User: What surface does this 64-residue minibinder cover on its target, a TIGR01741 family protein from Bacillales?

Target: MKTEKMEELYGMIANYLNSIIPVGWKEVYLYAEIDDFSNETFFYFYPNDSSEPIYSLEVSKIYNLDKNQYMEKLFKLNDYVEKLREEFKNNNQPLWSNLTFELTSSGKFNIDYDYTDLDNCDYDDYERHVIWKYKKLNTLPDENNEFDKEIIEKYKKKR

Starting binder: MIDFDKLKLPSKKAKEPRIRFYNVEITDDDKEELEDLKYKLKKDSDYLDILIKDGKLYILFDPV

Computed backbone of the complex, before any changes:
């Protein structure tokens, strides 16, 4: 399904991500989990001069931004995700539980909706975050992080 | 009346900050319950905080 409102929201998300990232960047990966009761939305971005992605909730610390002002900017992303889900509901479509929004600095984007029932999932929210980073960012846990390494090994065995 | 015991809190396993928005209405009468929730969360972690913005509830887990 694709509506005019969805296309507007994609453009708003893309423009907003560009406006809140404080340095030049080449790629952004946004992830959100949402249901009727809660919404967790975050992103990673790759600075132009780095192969290492930066986590959205560490941006204010890394770039010496006012934490409260920056956090309020992040809340707007939650609003966009809520509006996307509401558009599916208003069109009597099945409701996804999570999404991935990918954006390049050229303005090309991709969005994937996933319908996994997260209340009956083998992974909790932290484990899903670790797996998502592995899948989308090719990020491996630090060598001394045995906890995350076990999560990745469990995921690889269940494929 | 909000049942704070049924909120799906961010996992305490995380090494990075997490924040979750909760689609609940917060009134002045909920203030005592929010303080109780903060105490319960701080027993398990010193890095949780509760934020209210425009009548919406956010729970921050900041392990650093």
């Amino acid at each position: 399904m694709k509506t005019e409102k969805m296309e507007e929201l994609y453009g708003m998300i893309a423009n907003y991500l560009n406006s809140i990232i404080p340095v030049g960047w080449k790629e952004v990966y946004l992830y959100a989990e949402i249901d009727d009761f809660s919404n967790e939305t975050f992103f990673y971005f790759y600075p132009n001069d780095s192969s290492e992605p930066i986590y959205s909730l560490e941006v204010s610390k890394i770039y010496n931004l006012d934490k409260n002002q920056y956090m309020e900017k992040l809340f707007k992303l939650n609003d966009y995700v809520e509006k996307l889900r509401e558009e599916f509901k208003n069109n009597n479509q099945p409701l996804w539980s999570n999404l991935t929004f990918e954006l390049t600095s050229s303005g090309k984007f991709n969005i994937d909706y996933d319908y996994t029932d997260l209340d009956n999932c083998d992974y909790d929210d932290y484990e899903r975050h670790v797996i998502w980073k592995y899948k989308k960012l090719n990020t491996l846990p630090d060598e001394n992080n045995e906890f995350d390494k076990e999560i990745i090994e469990k995921y690889k065995k269940k494929r | 009346m909000i049942d704070f015991d049924k909120l799906k809190l961010p996992s305490k396993k995380a090494k990075e900050p997490r924040i979750r928005f909760y689609n609940v209405e917060i009134t002045d009468d909920d203030k005592e319950e929010l303080e109780d929730l903060k105490y319960k969360l701080k027993k398990d972690s010193d890095y949780l905080d509760i934020l209210i913005k425009d009548g919406k509830l956010y729970i921050l887990f900041d392990p650093v």

Expert: It covers the target's strand edge around Ser38 to Glu40, a hydrophobic patch of Leu57, Met71 and Phe75, and an acidic stretch around Tyr126. The structures and their effects on binding are computed estimates, untested by experiment.

User: What does R18P+Y58F+D62Q do to the binder?

Expert: Binder Arg18 starts with salt bridges to target Glu40 and Asp125, Tyr58 rests on target Phe75, and Asp62 pairs with target Lys67. Predicted binding is far weaker. No reliable pose emerges, though proline may distort the binder's first strand.

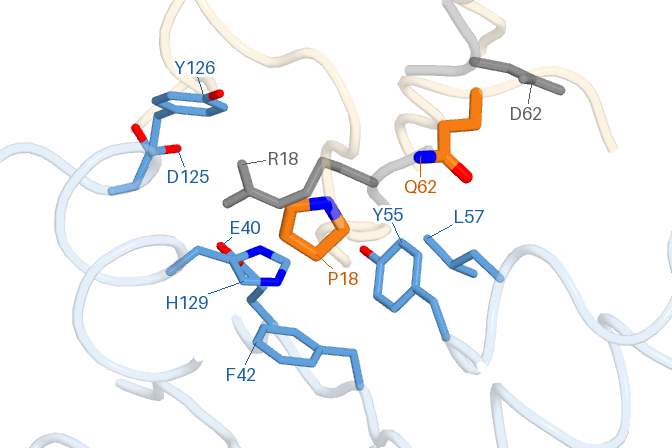
R18P and D62Q, old side chains gray and new ones orange, with target residues including Glu40 and Asp125 in blue. Here and below, any dashes link polar atoms that lie close in one sampled model; only those that persist from model to model count as bonds in the text.

User: And K8N+R18G+Y58G?

Expert: Besides binder Arg18 and Tyr58, this replaces Lys8, which pairs with target Asp35 and Asp119. Predicted affinity is about unchanged. The new residues make little contact, but binder Lys15 and Glu16 gain backbone hydrogen bonds to target Tyr126, which may compensate.

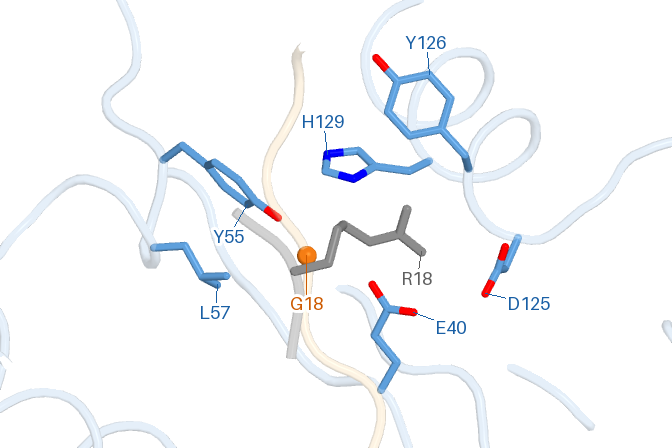
R18G with target Glu40, Asp125 and Tyr126.

User: How about E16Y+I19R+Y22T?

Expert: Binder Glu16 touches target Tyr55 and hydrogen-bonds to His129, Ile19 sits in the hydrophobic patch, and Tyr22 lies against target Ser38. This mutant scores below the start. Arg19 reaches target Leu74 and Phe75 but leaves Leu57 and Met71. Charge probably suits that patch poorly, although Thr22 also loses packing.

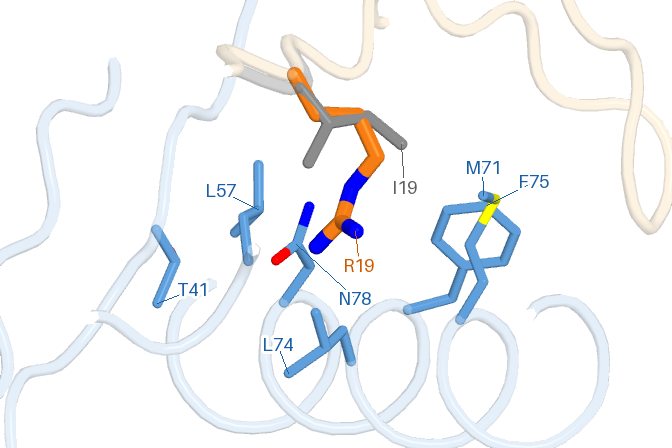
I19R with target Leu57, Met71, Leu74 and Phe75.

User: What comes of P10S+K15E+L51A?

Expert: Binder Pro10, Lys15 and Leu51 only graze target Asp125, Tyr126 and Phe75, respectively. Predicted affinity falls. Despite gains elsewhere, binder Ser11 and Lys13 lose bonds to the acidic stretch, perhaps because their loop shifts.

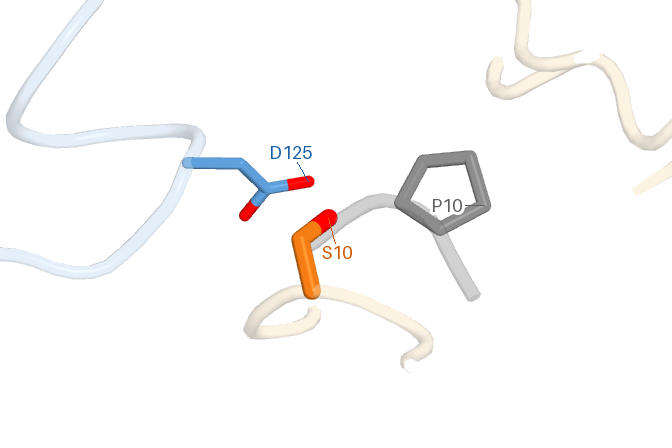
P10S with target Asp125.

User: What about P17F+R18Y+I19W?

Expert: Binder Pro17 nestles against target Tyr55, Leu57 and Glu58, just ahead of Arg18's salt bridges and Ile19's hydrophobic contacts. Predicted binding is much weaker. The binder cannot be placed with confidence; three adjacent aromatics may be too bulky.

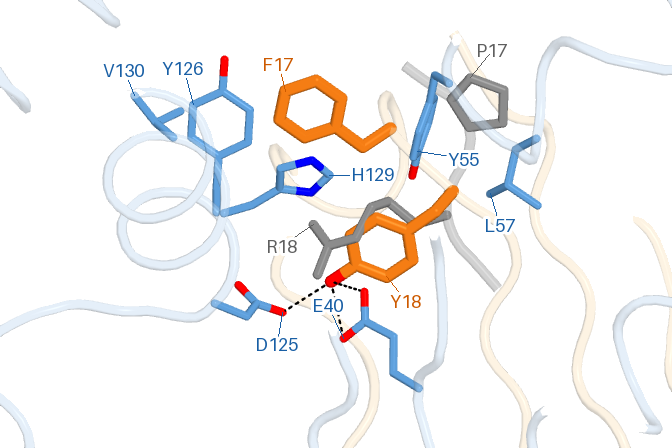
R18Y and P17F with target Glu40, Tyr55 and Leu57.

User: And N23V alone?

Expert: Binder Asn23 hydrogen-bonds to the backbone of target Asp36 and Phe37 and leans on the latter. The mutant scores below the start. Of these contacts, valine keeps only the backbone bond to Phe37, suggesting that the side-chain amide matters.

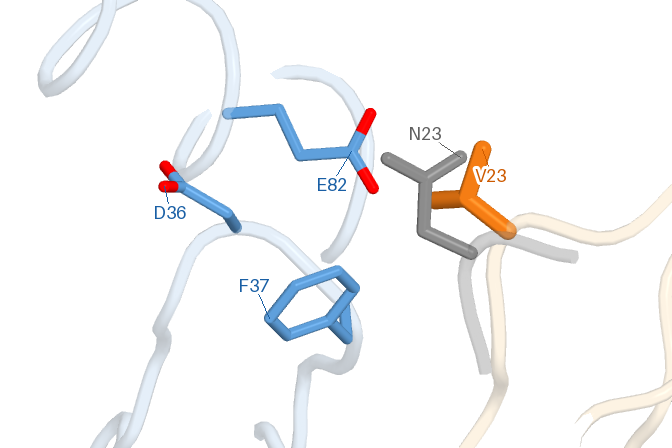
N23V with target Asp36 and Phe37.

User: How does K15Y+Y22F+Y58D fare?

Expert: Binder Lys15 brushes target Tyr126, while Tyr22 and Tyr58 rest on target Ser38 and Phe75. Predicted affinity falls. All three replacements pack against those same partners, but binder Glu16 leaves target His129. An aspartate beside the hydrophobic patch may contribute to the cost.

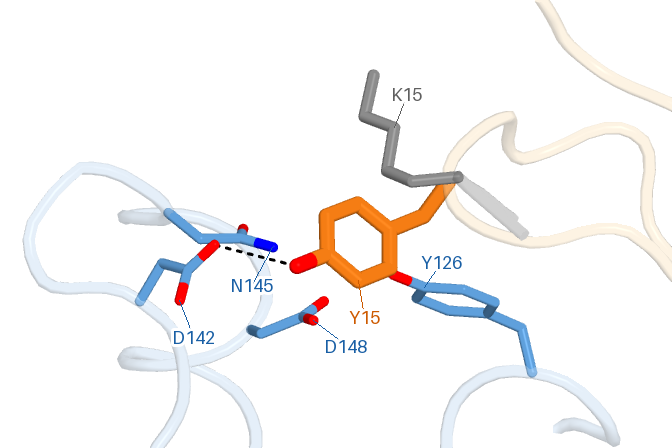
K15Y with target Tyr126.

User: What does K13W do?

Expert: Binder Lys13 pairs with target Asp124 and Glu127 and touches Tyr126 and Phe147. Predicted binding holds about steady. Tryptophan lies against target Asp124, Tyr126 and Phe147, so packing may offset the lost salt bridges.

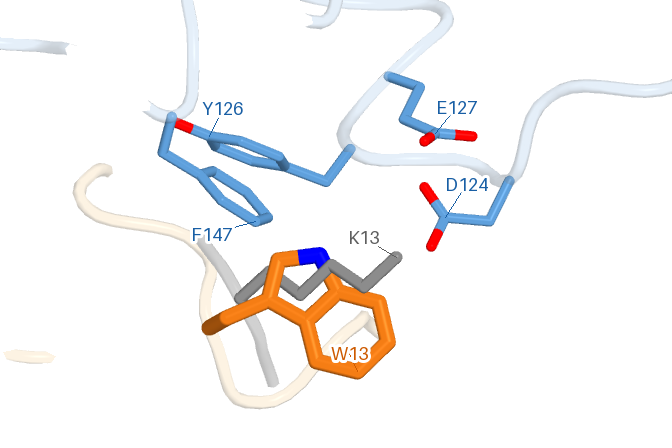
K13W with target Asp124, Tyr126, Glu127 and Phe147.

User: And K15F+R18I+L60Y?

Expert: Binder Arg18 bridges its two target acids, Lys15 skims target Tyr126, and Leu60 skims target Leu57 and Lys67. Predicted binding is weaker. Phe15 meets target Phe147, Ile18 meets target Glu40 and Tyr126, and Tyr60 finds no lasting partner. The added packing apparently fails to repay the lost polar contacts, including binder Glu16's bond to target His129.

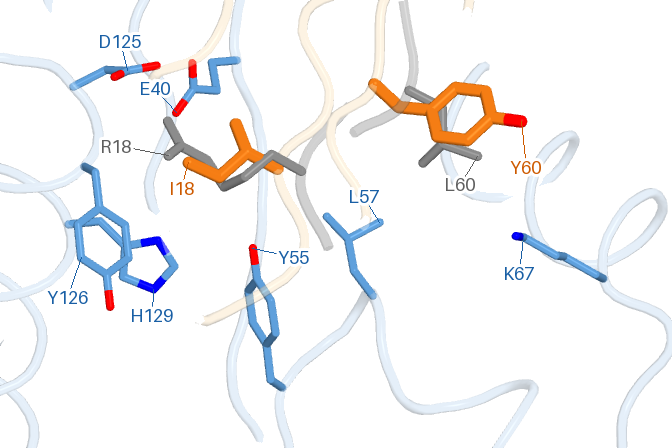
R18I and L60Y with target Glu40, Lys67 and Tyr126.

User: What happens with D62R?

Expert: Binder Asp62 forms a salt bridge with target Lys67. The mutant scores about level with the start. Arginine puts two positive charges close together, so this pairing probably matters little.

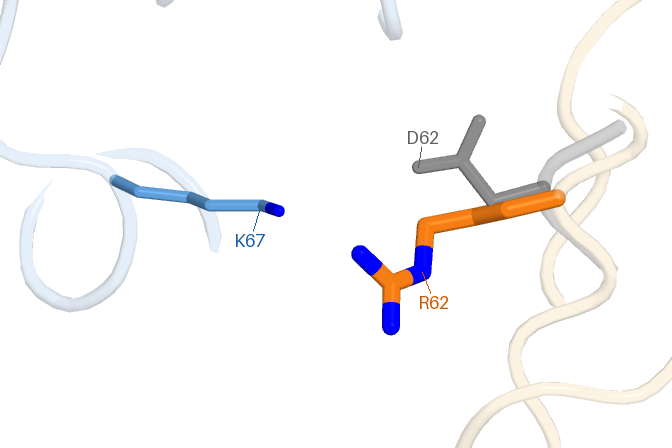
D62R with target Lys67.

User: And A14G?

Expert: Binder Ala14, in a loop, rests on target Tyr126. Predicted affinity rises, making this the best design so far and the base for further swaps. Glycine hardly touches that ring, but binder Arg18 now does, and Ser11 gains a hydrogen bond to target Asp125. Glycine may let the loop settle differently, even though Arg18 loses its bridge to target Glu40 and Glu16 leaves target His129.

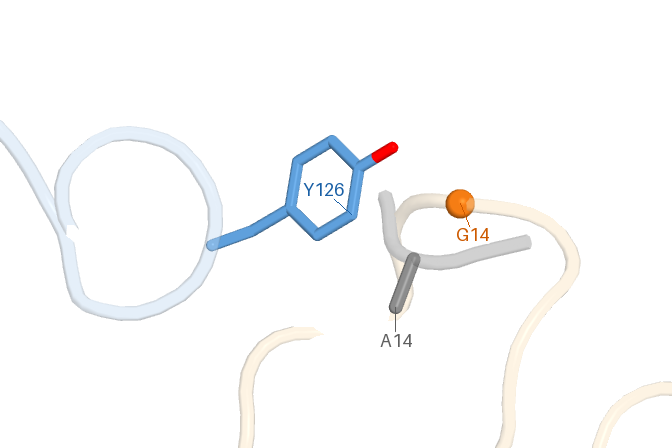
A14G with target Tyr126.

User: What does R20L do?

Expert: Binder Arg20, in the first strand, hydrogen-bonds to target Ser38 and pairs with Glu40. Predicted binding is weaker than with A14G alone. Leucine touches target Glu40 but can form neither polar bond, which probably explains the drop.

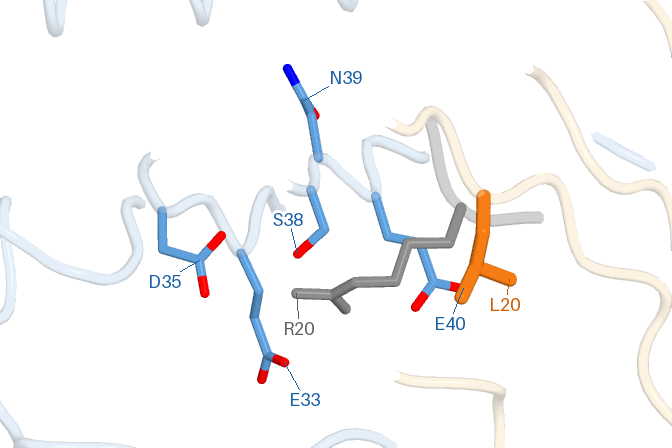
R20L with target Ser38 and Glu40.

User: How about K13R+K15A+F21K?

Expert: Binder Lys13 now pairs with target Asp124, and Lys15 has no stable partner. Phe21 shares a backbone hydrogen bond with target Asn39 and lies against Asn78 and Glu82. Predicted binding is stronger, so all three swaps join A14G in the best design so far. Lys21 keeps those contacts and adds salt bridges to target Asp79 and Glu82, Arg13 bridges target Asp124 and Glu127, and Ala15 stays free. Better charge matching is the likely reason, though no swap is isolated.

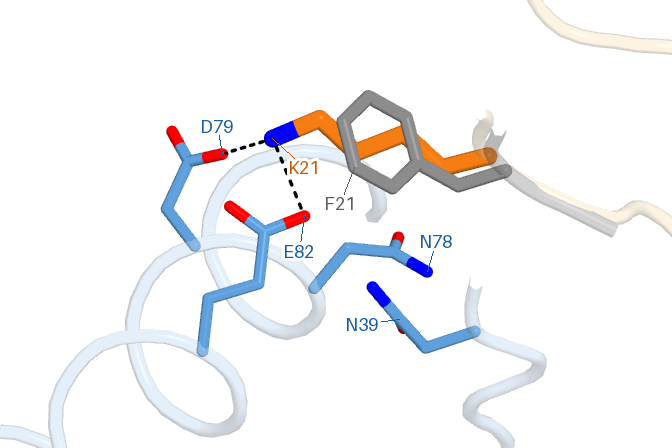
F21K with target Asn39, Asn78, Asp79 and Glu82.

User: And E16T?

Expert: Binder Glu16 now touches target Tyr55 and pairs with Lys133. Predicted affinity barely moves. Threonine retains the packing, suggesting that the salt bridge is dispensable.

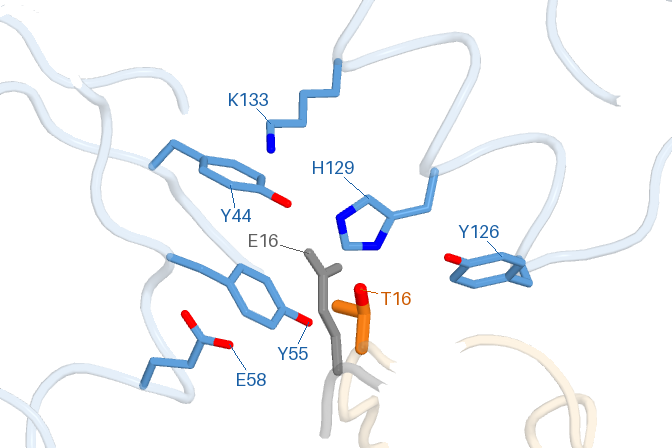
E16T with target Tyr55 and Lys133.

User: What about P17M+Y22K+Y39E?

Expert: Binder Pro17 fits against target Tyr55, Leu57 and Glu58, Tyr22 touches target Ser38, and the binder's helical Tyr39 makes no lasting contact. This mutant scores far below the best design so far. Met17 packs against target Leu57 and Met71, Lys22 stays on target Ser38, and Glu39 remains unengaged. Losing proline's rigidity and fit may be part of the cost.

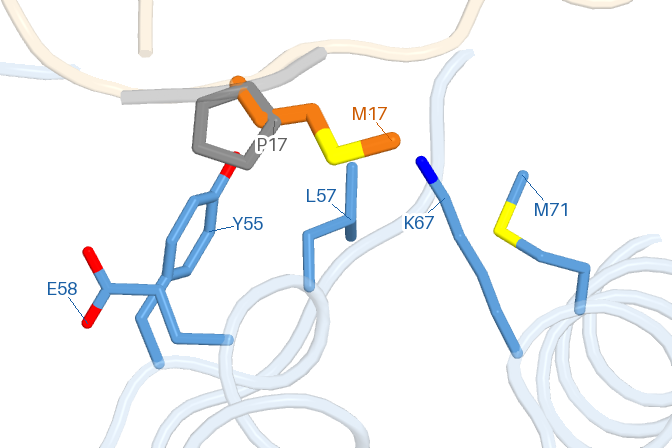
P17M with target Tyr55, Leu57, Glu58 and Met71.

User: How does K8A+E16R+Y58R fare?

Expert: Binder Lys8 pairs with target Asp35 and Asp119, Glu16 pairs with target Lys133, and Tyr58 covers target Phe75. Predicted affinity falls sharply. Ala8 loses contact, Arg16 pairs with target Asp148, and Arg58 lies on target Phe75. Each position tolerates another swap in earlier mutants, so the new arginines or the combination may be responsible.

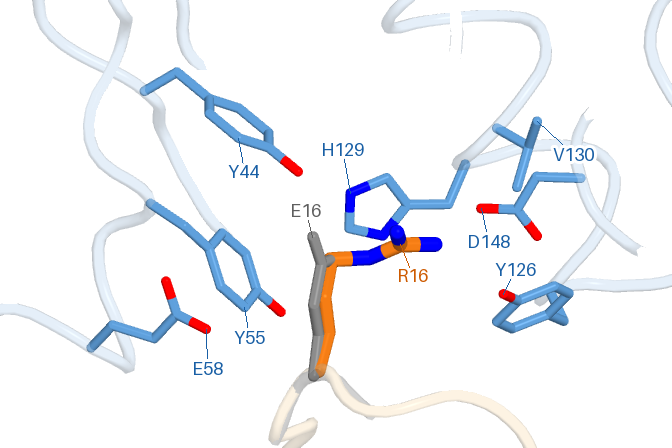
E16R with target Tyr55, His129 and Asp148.

User: And R18E?

Expert: Binder Arg18 here bridges target Glu40 and Asp125 and hydrogen-bonds to His129. Predicted binding is far weaker. Glutamate sits close to both acids, and binder Asn23 loses contacts too. Since a mutant with glycine here holds level, repulsion probably matters more than the missing bridges.

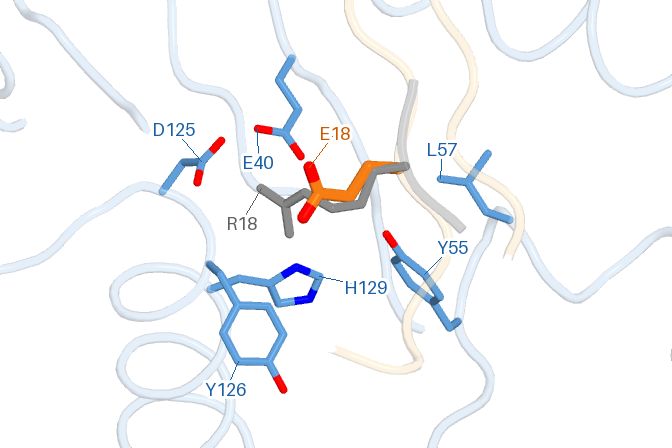
R18E with target Glu40, Asp125 and His129.

User: What does Y22K do by itself?

Expert: Binder Tyr22 lies against target Ser38. Predicted affinity falls. Lysine keeps that contact, but binder Arg20 loses its hydrogen bond to target Ser38 and Lys21 leaves target Asn78. Tyrosine may help position its strand neighbors.

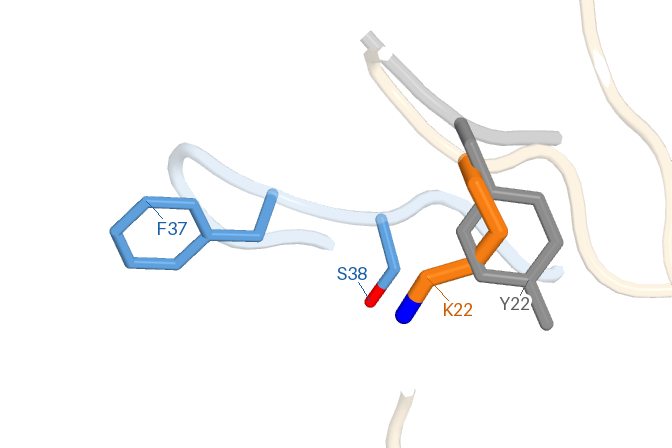
Y22K with target Phe37 and Ser38.

User: And R13Y+R18K+K53R?

Expert: Binder Arg13 bridges target Asp124 and Glu127, Arg18 bridges target Glu40 and Asp125, and Lys53 contacts target Glu72 and Phe75. The mutant scores below the best design so far. Tyr13 hydrogen-bonds to target Asp124, Lys18 keeps target Glu40 but loses Asp125, and Arg53 preserves the old contacts. Reduced pairing with the acidic stretch is a plausible cause.

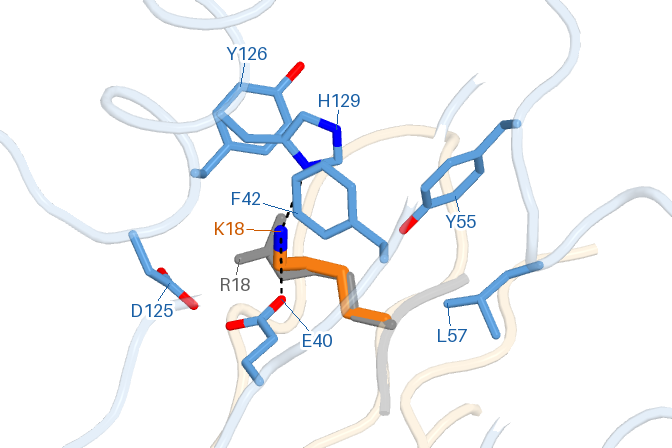
R18K with target Glu40, Asp125 and His129.

User: Which design is best overall?

Expert: The one carrying K13R+A14G+K15A+F21K. Its predicted binding is far stronger than the start's, and its interface is modeled with confidence.

Final binder: MIDFDKLKLPSKRGAEPRIRKYNVEITDDDKEELEDLKYKLKKDSDYLDILIKDGKLYILFDPV

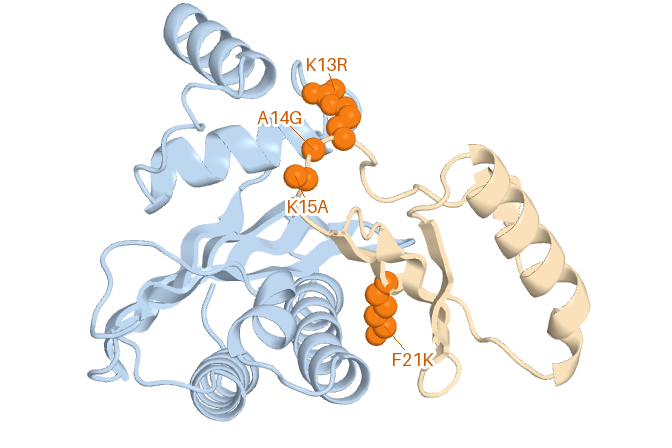
The whole final complex, target pale blue and binder pale orange, with side chains that differ from the start as orange spheres.

User: What does this target want from a binder?

Expert: The predictions favor a strand whose backbone pairs with target Phe37 and Asn39, with positive side chains facing the surrounding acids. On the binder, that means Arg18, Arg20 and probably Lys21. They also favor compact Pro17 and hydrophobic Ile19 near target Leu57, though that evidence comes from combined swaps. Single swaps support Tyr22, the amide of Asn23 and a flexible Gly14. Binder position 13 accepts a positive residue or tryptophan, and the salt bridges at 16 and 62 appear optional.

Above all, the predictions argue against an acid at binder position 18. Leucine at 20, lysine at 22 and valine at 23 are also disfavored, as, less certainly, are proline at 18, clustered aromatics at 17 to 19, and new charges against the target's hydrophobic patch.